# Editing an antibody Fv against riboflavin synthase

The target was a bacterial riboflavin synthase, the enzyme that catalyzes the last step of riboflavin biosynthesis. The site in question was a patch of strands bordered by loops and short helices.

Target sequence: MFTGIVRELGRVLSHEGGEGGVRLRIEAPASAAGLQVGDSVAVNGCCLTATAVEDGCLAFEAVPETLRRTSLGRLGEGARVNVEAALRAGEPLGGHYVQGHVDAVGSVRSVLPEGMGKRLWVDVPPEVLRLCVEKGSLAVEGVSLTVAALDERGLSVALIPHTLAGTTLGALQPGDAVNLEADVLAKYVERLLESRAS

Starting Fv: VH: EVQLVESGGGVVQPGGSLRLSCAASGFIFIIYAMSWIRQAPGKGLEWVSGISSFIDSTYYRDSVKGRFTISRDNSRKTLYLQMNSLRAEDTAVYYCARPISAGSMYDAMGYWGQGTTVTVSS VL: DIVMTQTPLSLPVTPGEPASISCRSNQDLVNLYGINALEWYLQKPGQSPRLLIYKASNRASGVPDRFSGSGAGTDFTLRISRVEAEDVGVYYCMQGEELPFTFGQGTKVDIK

Folding the sequences together gives this model.
């Protein structure tokens, strides 16, 4: 379980494989210090299992289905990546409840200056968009954000300077793929409404 | 190995239509953005259109907007360019291209097909 | 649209000597991470374009190390440390910072 509060910006050391899947090695010394093989880590909001933990580095394997359903395929050597270790008992939940289960991949529509920060517009697939509401929570690349506005194709979020500096969100460009996870509470509400309509 | 093979070029009169295809293999197709780039005879390269990974957002240069439609069929691993209302200035070799990295349209075009020739003449 | 200007447009070369091509944009090509979205392509006679350099200075896979890219912001250079006969063709720079992506006019490199 995760919070969407990214505490480490990791670096991809290697990205090996192809159509049959990839192995990722990520330099993330703060996160690695507290992890063991088999532990869960959110990598750009996608929950992966650490297959090796050595010398401040984490290794993961992503099968083709994971690559088809997430933005992880864009992680080449040298890429920055949002890293969040799973919650430990008693830790504060600073963002919202994040499972690390990517619901869909969106696309950056625009990135516009707004005050000291930026306004990020994201085109969102309908299956996620219908779960989003103004002022509701959404994880974008594993970062817990508040939905600022919606339209028929997507939504916007406001990015403050701290988020821009401490996550991959500061370097997003129009057309970039981003992992999206809707708030789990919205998923339960949709399930209940569908049950009552049938 | 990554391969891109264009087809569907030909000779057509002004105002006519053609559909170009680009068959892709050797990579997971849906995770990559794709582009069409053209080259008029004796001229330089010109980006024409792009389509994003995953949700298929489409982009066009102004001179083709409204006349050309980029699309993709992820199950068949094929990129398309539907060209309508063709003009003499659309005469070119059309290449499909894939970025070096998945998930972003803004990365360098690392892989190119051999091109297919479109000639618009009366 | 970002305009990319290459100089020279024609570059006769002698094998074994260095060569240099300049590319200038009318806008800054740097992103928030300090990465310059500038690429170099070579189109040999009768062939499709091939990526040589990306992010201003990174050689693409399989590109000989006699090719190097440099520059930042608005001014960029492709250098060939020792030209070989196989380097003949048209060289294009391209900006990948904003849509539509735009190419320079091309520099035709020929043997003297």
């Amino acid at each position: 379980m995760f919070t969407g509060i990214v505490r480490e910006l990791g670096r991809v050391l290697s990205h090996e494989g192809g159509e049959g899947g990839v192995r990722l090695r990520i330099e993330a010394p703060a996160s690695a210090a507290g992890l063991q093989v088999g532990d869960s880590v959110a990598v750009n909001g996608c929950c992966l299992t650490a297959t090796a933990v050595e010398d401040g580095c984490l290794a993961f394997e992503a099968v083709p289905e994971t690559l088809r359903r997430t933005s992880l395929g864009r992680l080449g050597e040298g890429a920055r990546v949002n890293v969040e270790a799973a919650l430990r008992a008693g830790e504060p939940l600073g963002g919202h409840y994040v499972q690390g289960h990517v619901d869909a991949v969106g696309s950056v529509r625009s990135v516009l200056p707004e005050g000291m920060g930026k306004r990020l517009w994201v085109d969102v697939p309908p299956e996620v968009l219908r779960l989003c509401v103004e002022k509701g929570s959404l994880a974008v690349e594993g970062v817990s954000l508040t939905v600022a506005a919606l339209d028929e194709r997507g939504l916007s979020v406001a990015l403050i300077p701290h988020t821009l500096a401490g996550t991959t969100l500061g370097a997003l460009q129009p057309g970039d793929a981003v992992n999206l996870e809707a708030d789990v509470l919205a998923k339960y509400v949709e399930r209940l409404l569908e049950s009552r309509a049938s | 190995e990554v391969q891109l093979v264009e087809s569907g070029g030909g000779v057509v009169q002004p105002g006519g239509s053609l559909r170009l295809s680009c068959a892709a293999s050797g990579f997971i197709f849906i995770i990559y953005a794709m582009s069409w780039i053209r080259q008029a005879p004796g001229k330089g390269l010109e980006w024409v259109s792009g389509i994003s990974s995953f949700i298929d957002s489409t982009y066009y240069r102004d001179s083709v907007k409204g006349r050309f439609t980029i699309s993709r069929d992820n199950s068949r691993k094929t990129l398309y360019l539907q060209m309508n209302s063709l003009r003499a200035e659309d005469t070119a070799v059309y290449y499909c291209a894939r970025p070096i990295s998945a998930g972003s349209m803004y990365d360098a075009m690392g892989y190119w097909g051999q091109g297919t020739t479109v000639t618009v003449s009366s | 649209d970002i305009v990319m200007t290459q100089t020279p447009l024609s570059l006769p070369v002698t094998p074994g000597e260095p060569a240099s091509i300049s590319c200038r944009s009318n806008q800054d090509l740097v992103n928030l991470y300090g990465i310059n979205a500038l690429e170099w392509y070579l189109q040999k006679p009768g062939q499709s374009p091939r990526l040589l350099i990306y992010k201003a200075s990174n050689r693409a896979s399989g590109v000989p190390d006699r090719f190097s890219g440099s520059g930042a912001g608005t001014d960029f250079t492709l250098r060939i440390s020792r030209v070989e006969a196989e380097d003949v063709g048209v060289y294009y720079c391209m900006q990948g910072e904003e849509l539509p992506f735009t190419f320079g006019q091309g520099t035709k490199v020929d043997i003297k």

Every structure and binding outcome here was computed, and none was measured. HC and LC mark the binder's heavy and light chains, and numbering is sequential along each chain. Each round edited the working design, meaning the best one so far. At first that was the starting Fv, which could not be placed reliably on the target.

## Round 1: HC p.Gly103Leu

With HC p.Gly103Leu, the modelled complex seemed more loosely bound. The edit put a branched hydrophobe at a flexible CDR-H3 position. Neither version docked convincingly, so contacts could not explain the drop, and the glycine stayed.

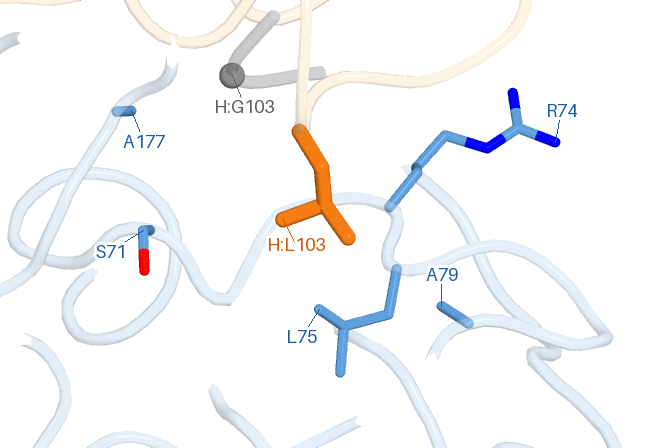
HC p.Gly103Leu near target Arg74, Leu75 and Ala177, with the old side chain gray, the new one orange and target residues blue. Here and below, any dashes link polar atoms that lie close in one sampled model; the description keeps to bonds found in a majority of the models.

## Round 2: HC p.Gly103Leu + p.Met105Pro

Relative to the working design, HC p.Gly103Leu + p.Met105Pro was predicted to bind worse. Both edits restrict the CDR-H3 backbone, and proline also removes an amide hydrogen. No dependable pose emerged to show whether that mattered, and the pair was dropped.

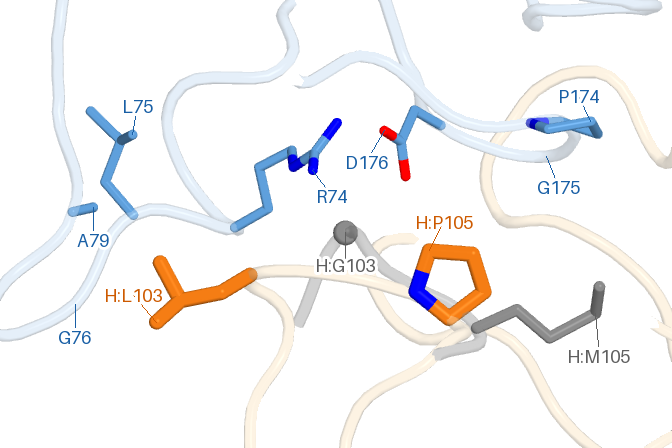
HC p.Gly103Leu + p.Met105Pro near target Arg74, Pro174 and Asp176, with the old binder overlaid on the new pose.

## Round 3: HC p.Phe27Trp + p.Ile28Phe

Swapping in HC p.Phe27Trp + p.Ile28Phe left a weaker predicted binder. The extra aromatic bulk in CDR-H1 did not settle the Fv onto the target, so there were no contacts to interpret. Neither edit was kept.

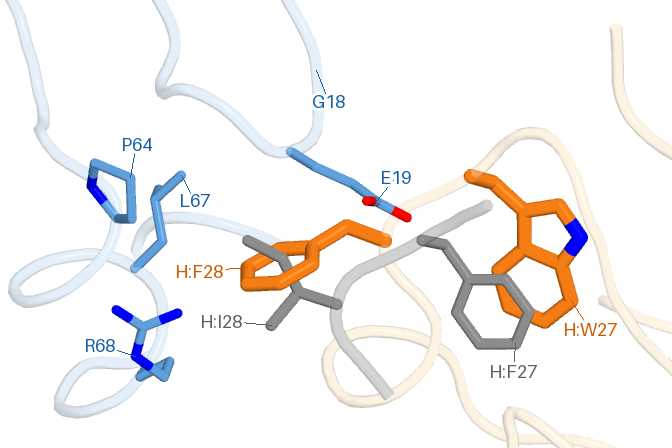
HC p.Phe27Trp + p.Ile28Phe near target Glu19, Pro64, Leu67 and Arg68.

## Round 4: HC p.Gly103Gln + p.Ser104Trp

HC p.Gly103Gln + p.Ser104Trp seemed to diminish predicted affinity. Two small CDR-H3 residues became a long amide and a large indole. Placement remained uncertain, leaving the cause unclear, and the starting Fv remained the working design.

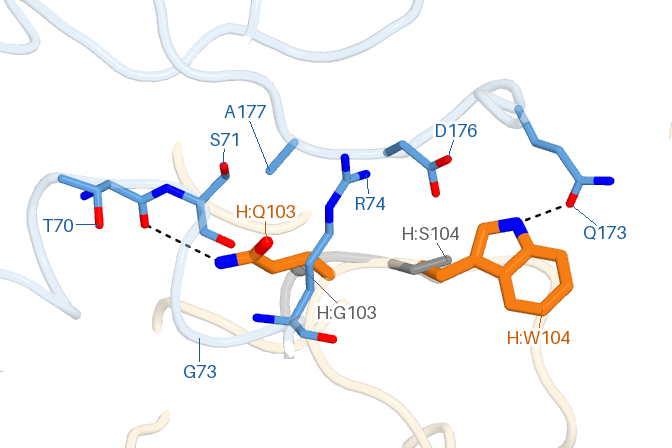
HC p.Gly103Gln + p.Ser104Trp near target Arg74, Gln173, Asp176 and Ala177.

## Round 5: LC p.Gly96Gln

The computed binding outlook for LC p.Gly96Gln was positive. The Fv now adopted a definable pose, although the new CDR-L3 glutamine made no consistent contact with the target. Replacing glycine may have steadied the loop, but the contacts did not explain the gain. The edit was carried forward.

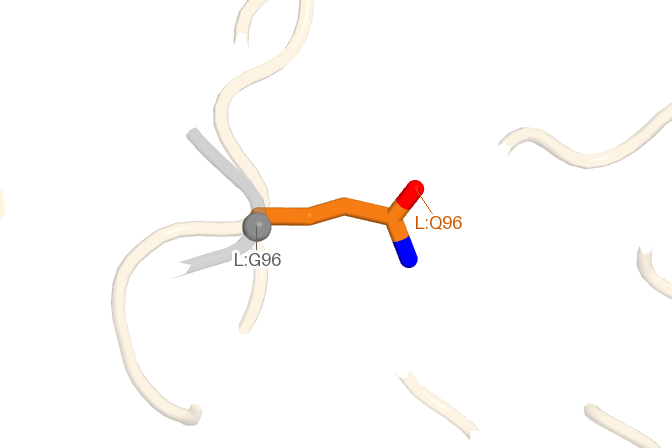
LC p.Gly96Gln, with no target residue near enough to be drawn.

## Round 6: HC p.Ala102Ser + p.Tyr106Phe

With HC p.Ala102Ser + p.Tyr106Phe, the modelled complex seemed more tightly bound. In CDR-H3, HC Ala102 had rested against target Gly73, whereas serine hydrogen-bonded to the backbone of target Gly73 and Arg74. A small hydroxyl is well suited to such exposed main chain. HC Tyr106 had packed against target Pro174, and phenylalanine reached target Gln173 as well.

Elsewhere, HC Tyr59 gained a hydrogen bond to the target Arg109 backbone. HC Ile28 lost its packing with target Pro64 and Leu67, and HC Lys77 lost a salt bridge to target Glu19. Both edits were kept, though their contributions could not be separated.

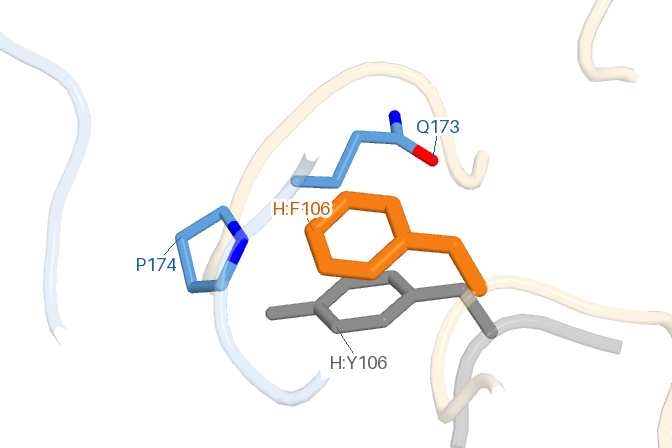
HC p.Tyr106Phe beside target Gln173 and Pro174.

## Round 7: HC p.Ser52Asp + p.Ser102Ala

Relative to the working design, HC p.Ser52Asp + p.Ser102Ala was predicted to bind far worse. HC Ser52, in CDR-H2, had hydrogen-bonded to target Ser107 and sat against target Gly175, a snug spot that may not tolerate a charge. Alanine at HC 102 also removed the hydroxyl facing target Gly73 and Arg74. The pose became unreliable, and both serines stayed.

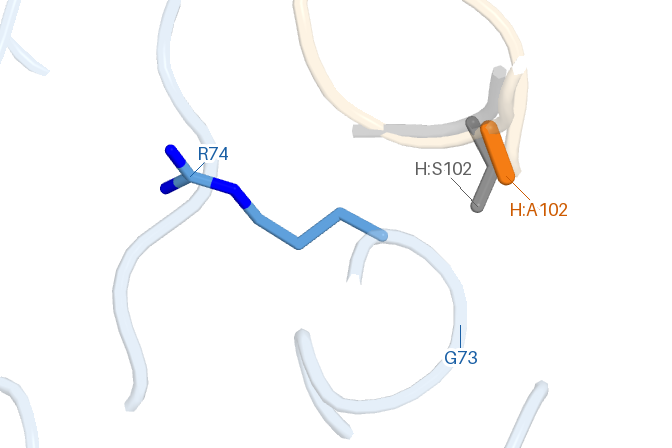
HC p.Ser102Ala beside target Gly73 and Arg74, with the variant overlaid on the earlier pose.

## Round 8: HC p.Ser52Pro + p.Gly103Asp

Swapping in HC p.Ser52Pro + p.Gly103Asp left a much weaker predicted binder, with no clear docking position. Proline had no hydroxyl to offer target Ser107. HC Gly103 had formed a backbone-to-backbone hydrogen bond with target Ala177, a close approach that a side chain could obstruct. Either edit might have been responsible, and both were discarded.

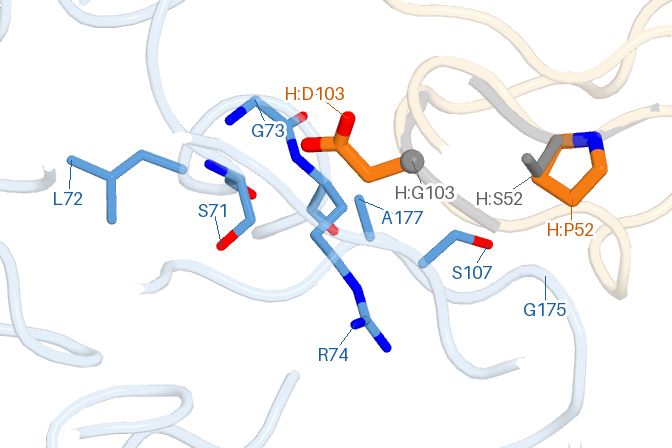
HC p.Ser52Pro + p.Gly103Asp near target Arg74, Ser107, Gly175 and Ala177, with the variant overlaid on the earlier pose.

## Round 9: HC p.Ser52Gly + LC p.Leu99Phe

HC p.Ser52Gly + LC p.Leu99Phe seemed to diminish predicted affinity sharply. Glycine removed the side chain facing target Ser107 and Gly175, while CDR-L3 received a ring where leucine had only grazed target Pro174. The pose was lost and the pair rejected. Loss of the HC Ser52 hydroxyl was a plausible thread through rounds 7 to 9, but it was never tested alone.

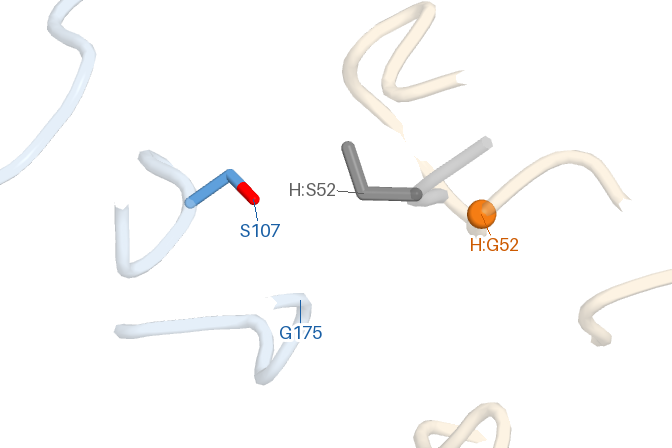
HC p.Ser52Gly beside target Ser107 and Gly175.

## Round 10: HC p.Ser102Gln + LC p.Tyr33Phe

The computed binding outlook for HC p.Ser102Gln + LC p.Tyr33Phe was strongly negative. Glutamine may have been too long to reproduce serine's bonds to the target Gly73 and Arg74 backbone. LC Tyr33, in CDR-L1, had packed against target Arg80 and Ala171, and phenylalanine kept the ring without its hydroxyl. No trustworthy pose remained to distinguish the effects, and neither edit was kept.

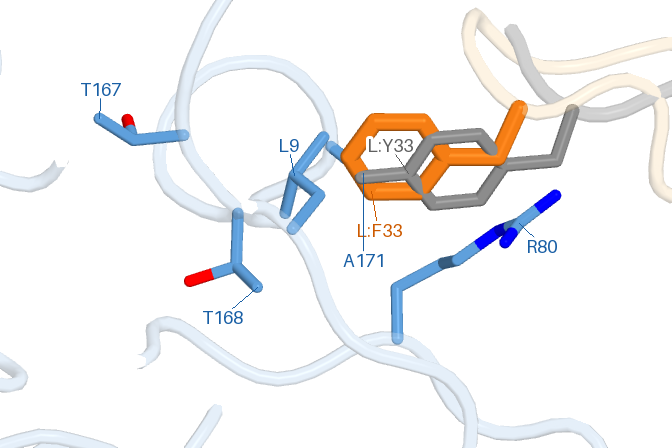
LC p.Tyr33Phe near target Leu9, Arg80 and Ala171.

## Round 11: HC p.Ile55Val + p.Phe106Ala

With HC p.Ile55Val + p.Phe106Ala, the modelled complex seemed much more tightly bound. In CDR-H2, HC Ile55 had touched target Gly106, Ser107, Asp123, Val124 and Pro125, while valine retained only target Asp123 and Pro125. HC Phe106 had lain against target Gln173 and Pro174, whereas alanine merely brushed target Gln173.

Meanwhile, HC Met105 gained packing against target Gly175, and the LC Gln96 backbone formed a hydrogen bond to target Gln173. Trimming bulk may have let the neighboring residues seat better, although neither edit could be credited alone. Both joined the working design.

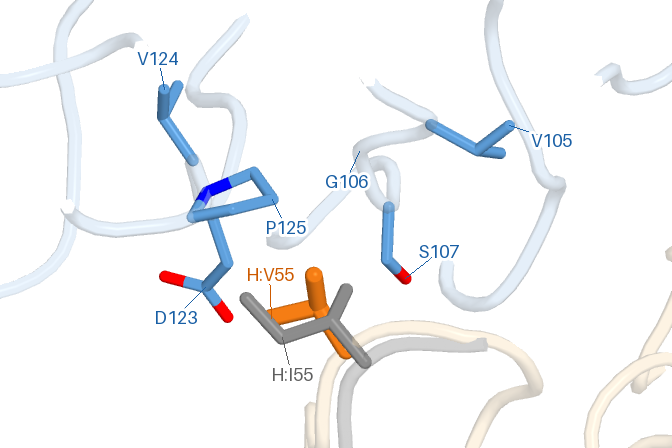
HC p.Ile55Val near target Ser107, Asp123 and Pro125.

## Round 12: HC p.Tyr59Met + p.Gly103Trp

Relative to the working design, HC p.Tyr59Met + p.Gly103Trp was predicted to bind far worse. HC Tyr59, in CDR-H2, had hydrogen-bonded to the backbone of target Val108, Arg109 and Gly175 and packed against target Pro174. Methionine offered neither ring nor hydroxyl, and tryptophan may have crowded the approach to target Ala177. The Fv no longer docked reliably, and the pair was dropped.

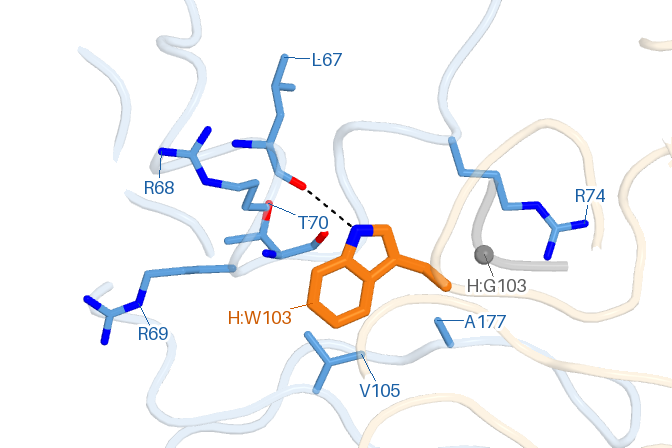
HC p.Gly103Trp near target Arg68, Arg74, Val105 and Ala177.

## Round 13: HC p.Ser57Thr

Swapping in HC p.Ser57Thr left a roughly equal predicted binder. Threonine preserved this CDR-H2 position's hydrogen bonds to target Ser107 and Asp123 and added packing against target Arg109, while HC Val55 lost touch with target Asp123. The shared hydroxyl probably accounted for the tie. Serine was retained.

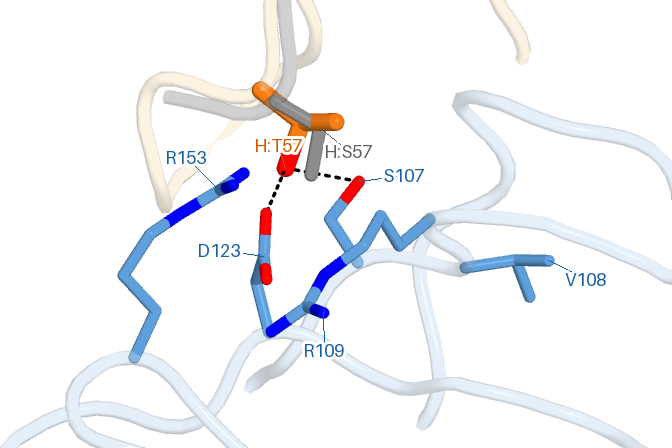
HC p.Ser57Thr near target Ser107, Arg109 and Asp123.

## Round 14: HC p.Tyr32Phe + p.Gly103Ala

HC p.Tyr32Phe + p.Gly103Ala seemed to diminish predicted affinity greatly, and the pose became uncertain. HC Tyr32, in CDR-H1, had only skimmed target Glu19, so suspicion fell more on HC 103. Even a methyl there might disturb the backbone pairing with target Ala177, though this pair could not prove it. Both edits were rejected.

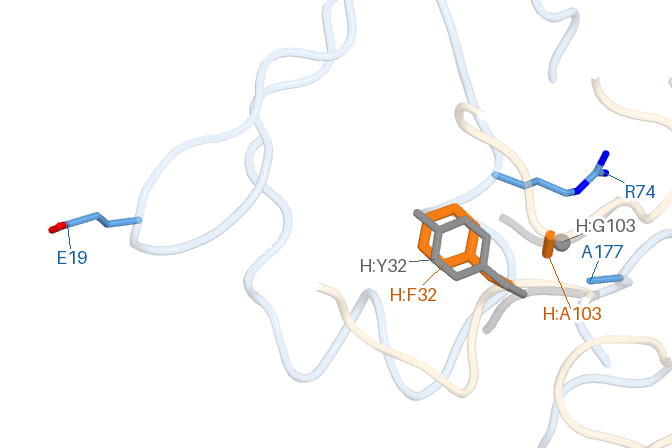
HC p.Tyr32Phe + p.Gly103Ala near target Glu19, Arg74 and Ala177.

## Round 15: HC p.Gly103Leu + LC p.Ala37Leu

The computed binding outlook for HC p.Gly103Leu + LC p.Ala37Leu was strongly negative, with no settled pose. LC Ala37, in CDR-L1, had no persistent target contact, although enlarging it could have disturbed the Fv itself. Leucine at HC 103, already unfavorable alone in round 1, probably interfered with the bond to target Ala177. The working design was unchanged.

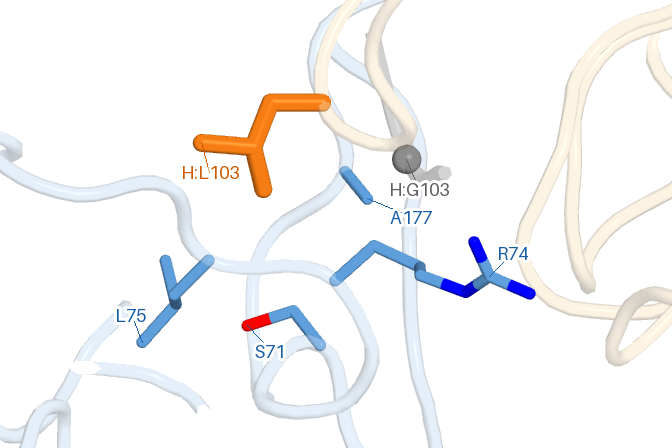
HC p.Gly103Leu near target Ser71, Arg74, Leu75 and Ala177.

## Round 16: HC p.Tyr59Phe

With HC p.Tyr59Phe, the modelled complex seemed about as tightly bound. The hydrogen bonds to the backbone of target Val108, Arg109 and Gly175 disappeared, but the ring packed against target Arg109, Pro174 and Gly175. That packing apparently compensated, suggesting the hydroxyl was dispensable. Tyrosine stayed.

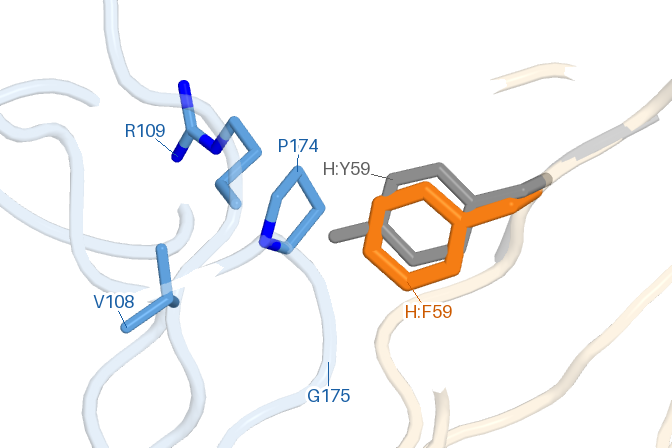
HC p.Tyr59Phe near target Val108, Arg109, Pro174 and Gly175.

## The final design

The best design came from round 11 and carried HC p.Ile55Val + p.Ala102Ser + p.Tyr106Ala + LC p.Gly96Gln. It had a confidently modelled interface and was predicted to bind far better than the starting Fv.

Final Fv: VH: EVQLVESGGGVVQPGGSLRLSCAASGFIFIIYAMSWIRQAPGKGLEWVSGISSFVDSTYYRDSVKGRFTISRDNSRKTLYLQMNSLRAEDTAVYYCARPISSGSMADAMGYWGQGTTVTVSS VL: DIVMTQTPLSLPVTPGEPASISCRSNQDLVNLYGINALEWYLQKPGQSPRLLIYKASNRASGVPDRFSGSGAGTDFTLRISRVEAEDVGVYYCMQQEELPFTFGQGTKVDIK

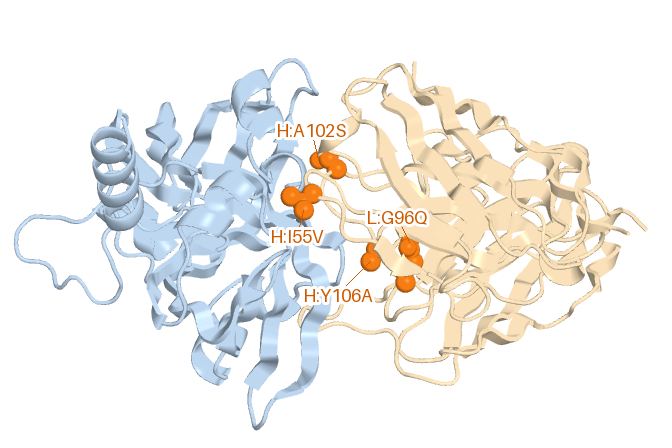
The final complex, with the target pale blue, the binder pale orange and side chains that differ from the start shown as orange spheres.

## What this target wants from a binder

The predictions favored small hydroxyl residues at the polar contacts. These were HC Ser52 at target Ser107, serine or threonine at HC 57 for target Ser107 and Asp123, HC Ser102 at the target Gly73 and Arg74 backbone, and HC Ser104 at target Asp176. They also favored glycine at HC 103, paired with the target Ala177 backbone.

For packing, either tyrosine or phenylalanine served at HC 59 against target Pro174, and compact HC Val55 and Ala106 were favored together. LC Gln96 helped even before its backbone reached target Gln173. The modelled interface also drew on HC Ile28 at target Glu19 and Arg68, HC Phe54 at target Val105 and Ala177, and HC Met105 at target Gly175. LC Leu32, Tyr33 and Leu99 covered target Gly170, Arg80 with Ala171, and Pro174, respectively.

The predictions argued against any side chain tried at HC 103, and against replacing HC Ser52 or Ser102, although most of that evidence came from paired edits. Overall, they favored a close fit to the target's backbone over added bulk.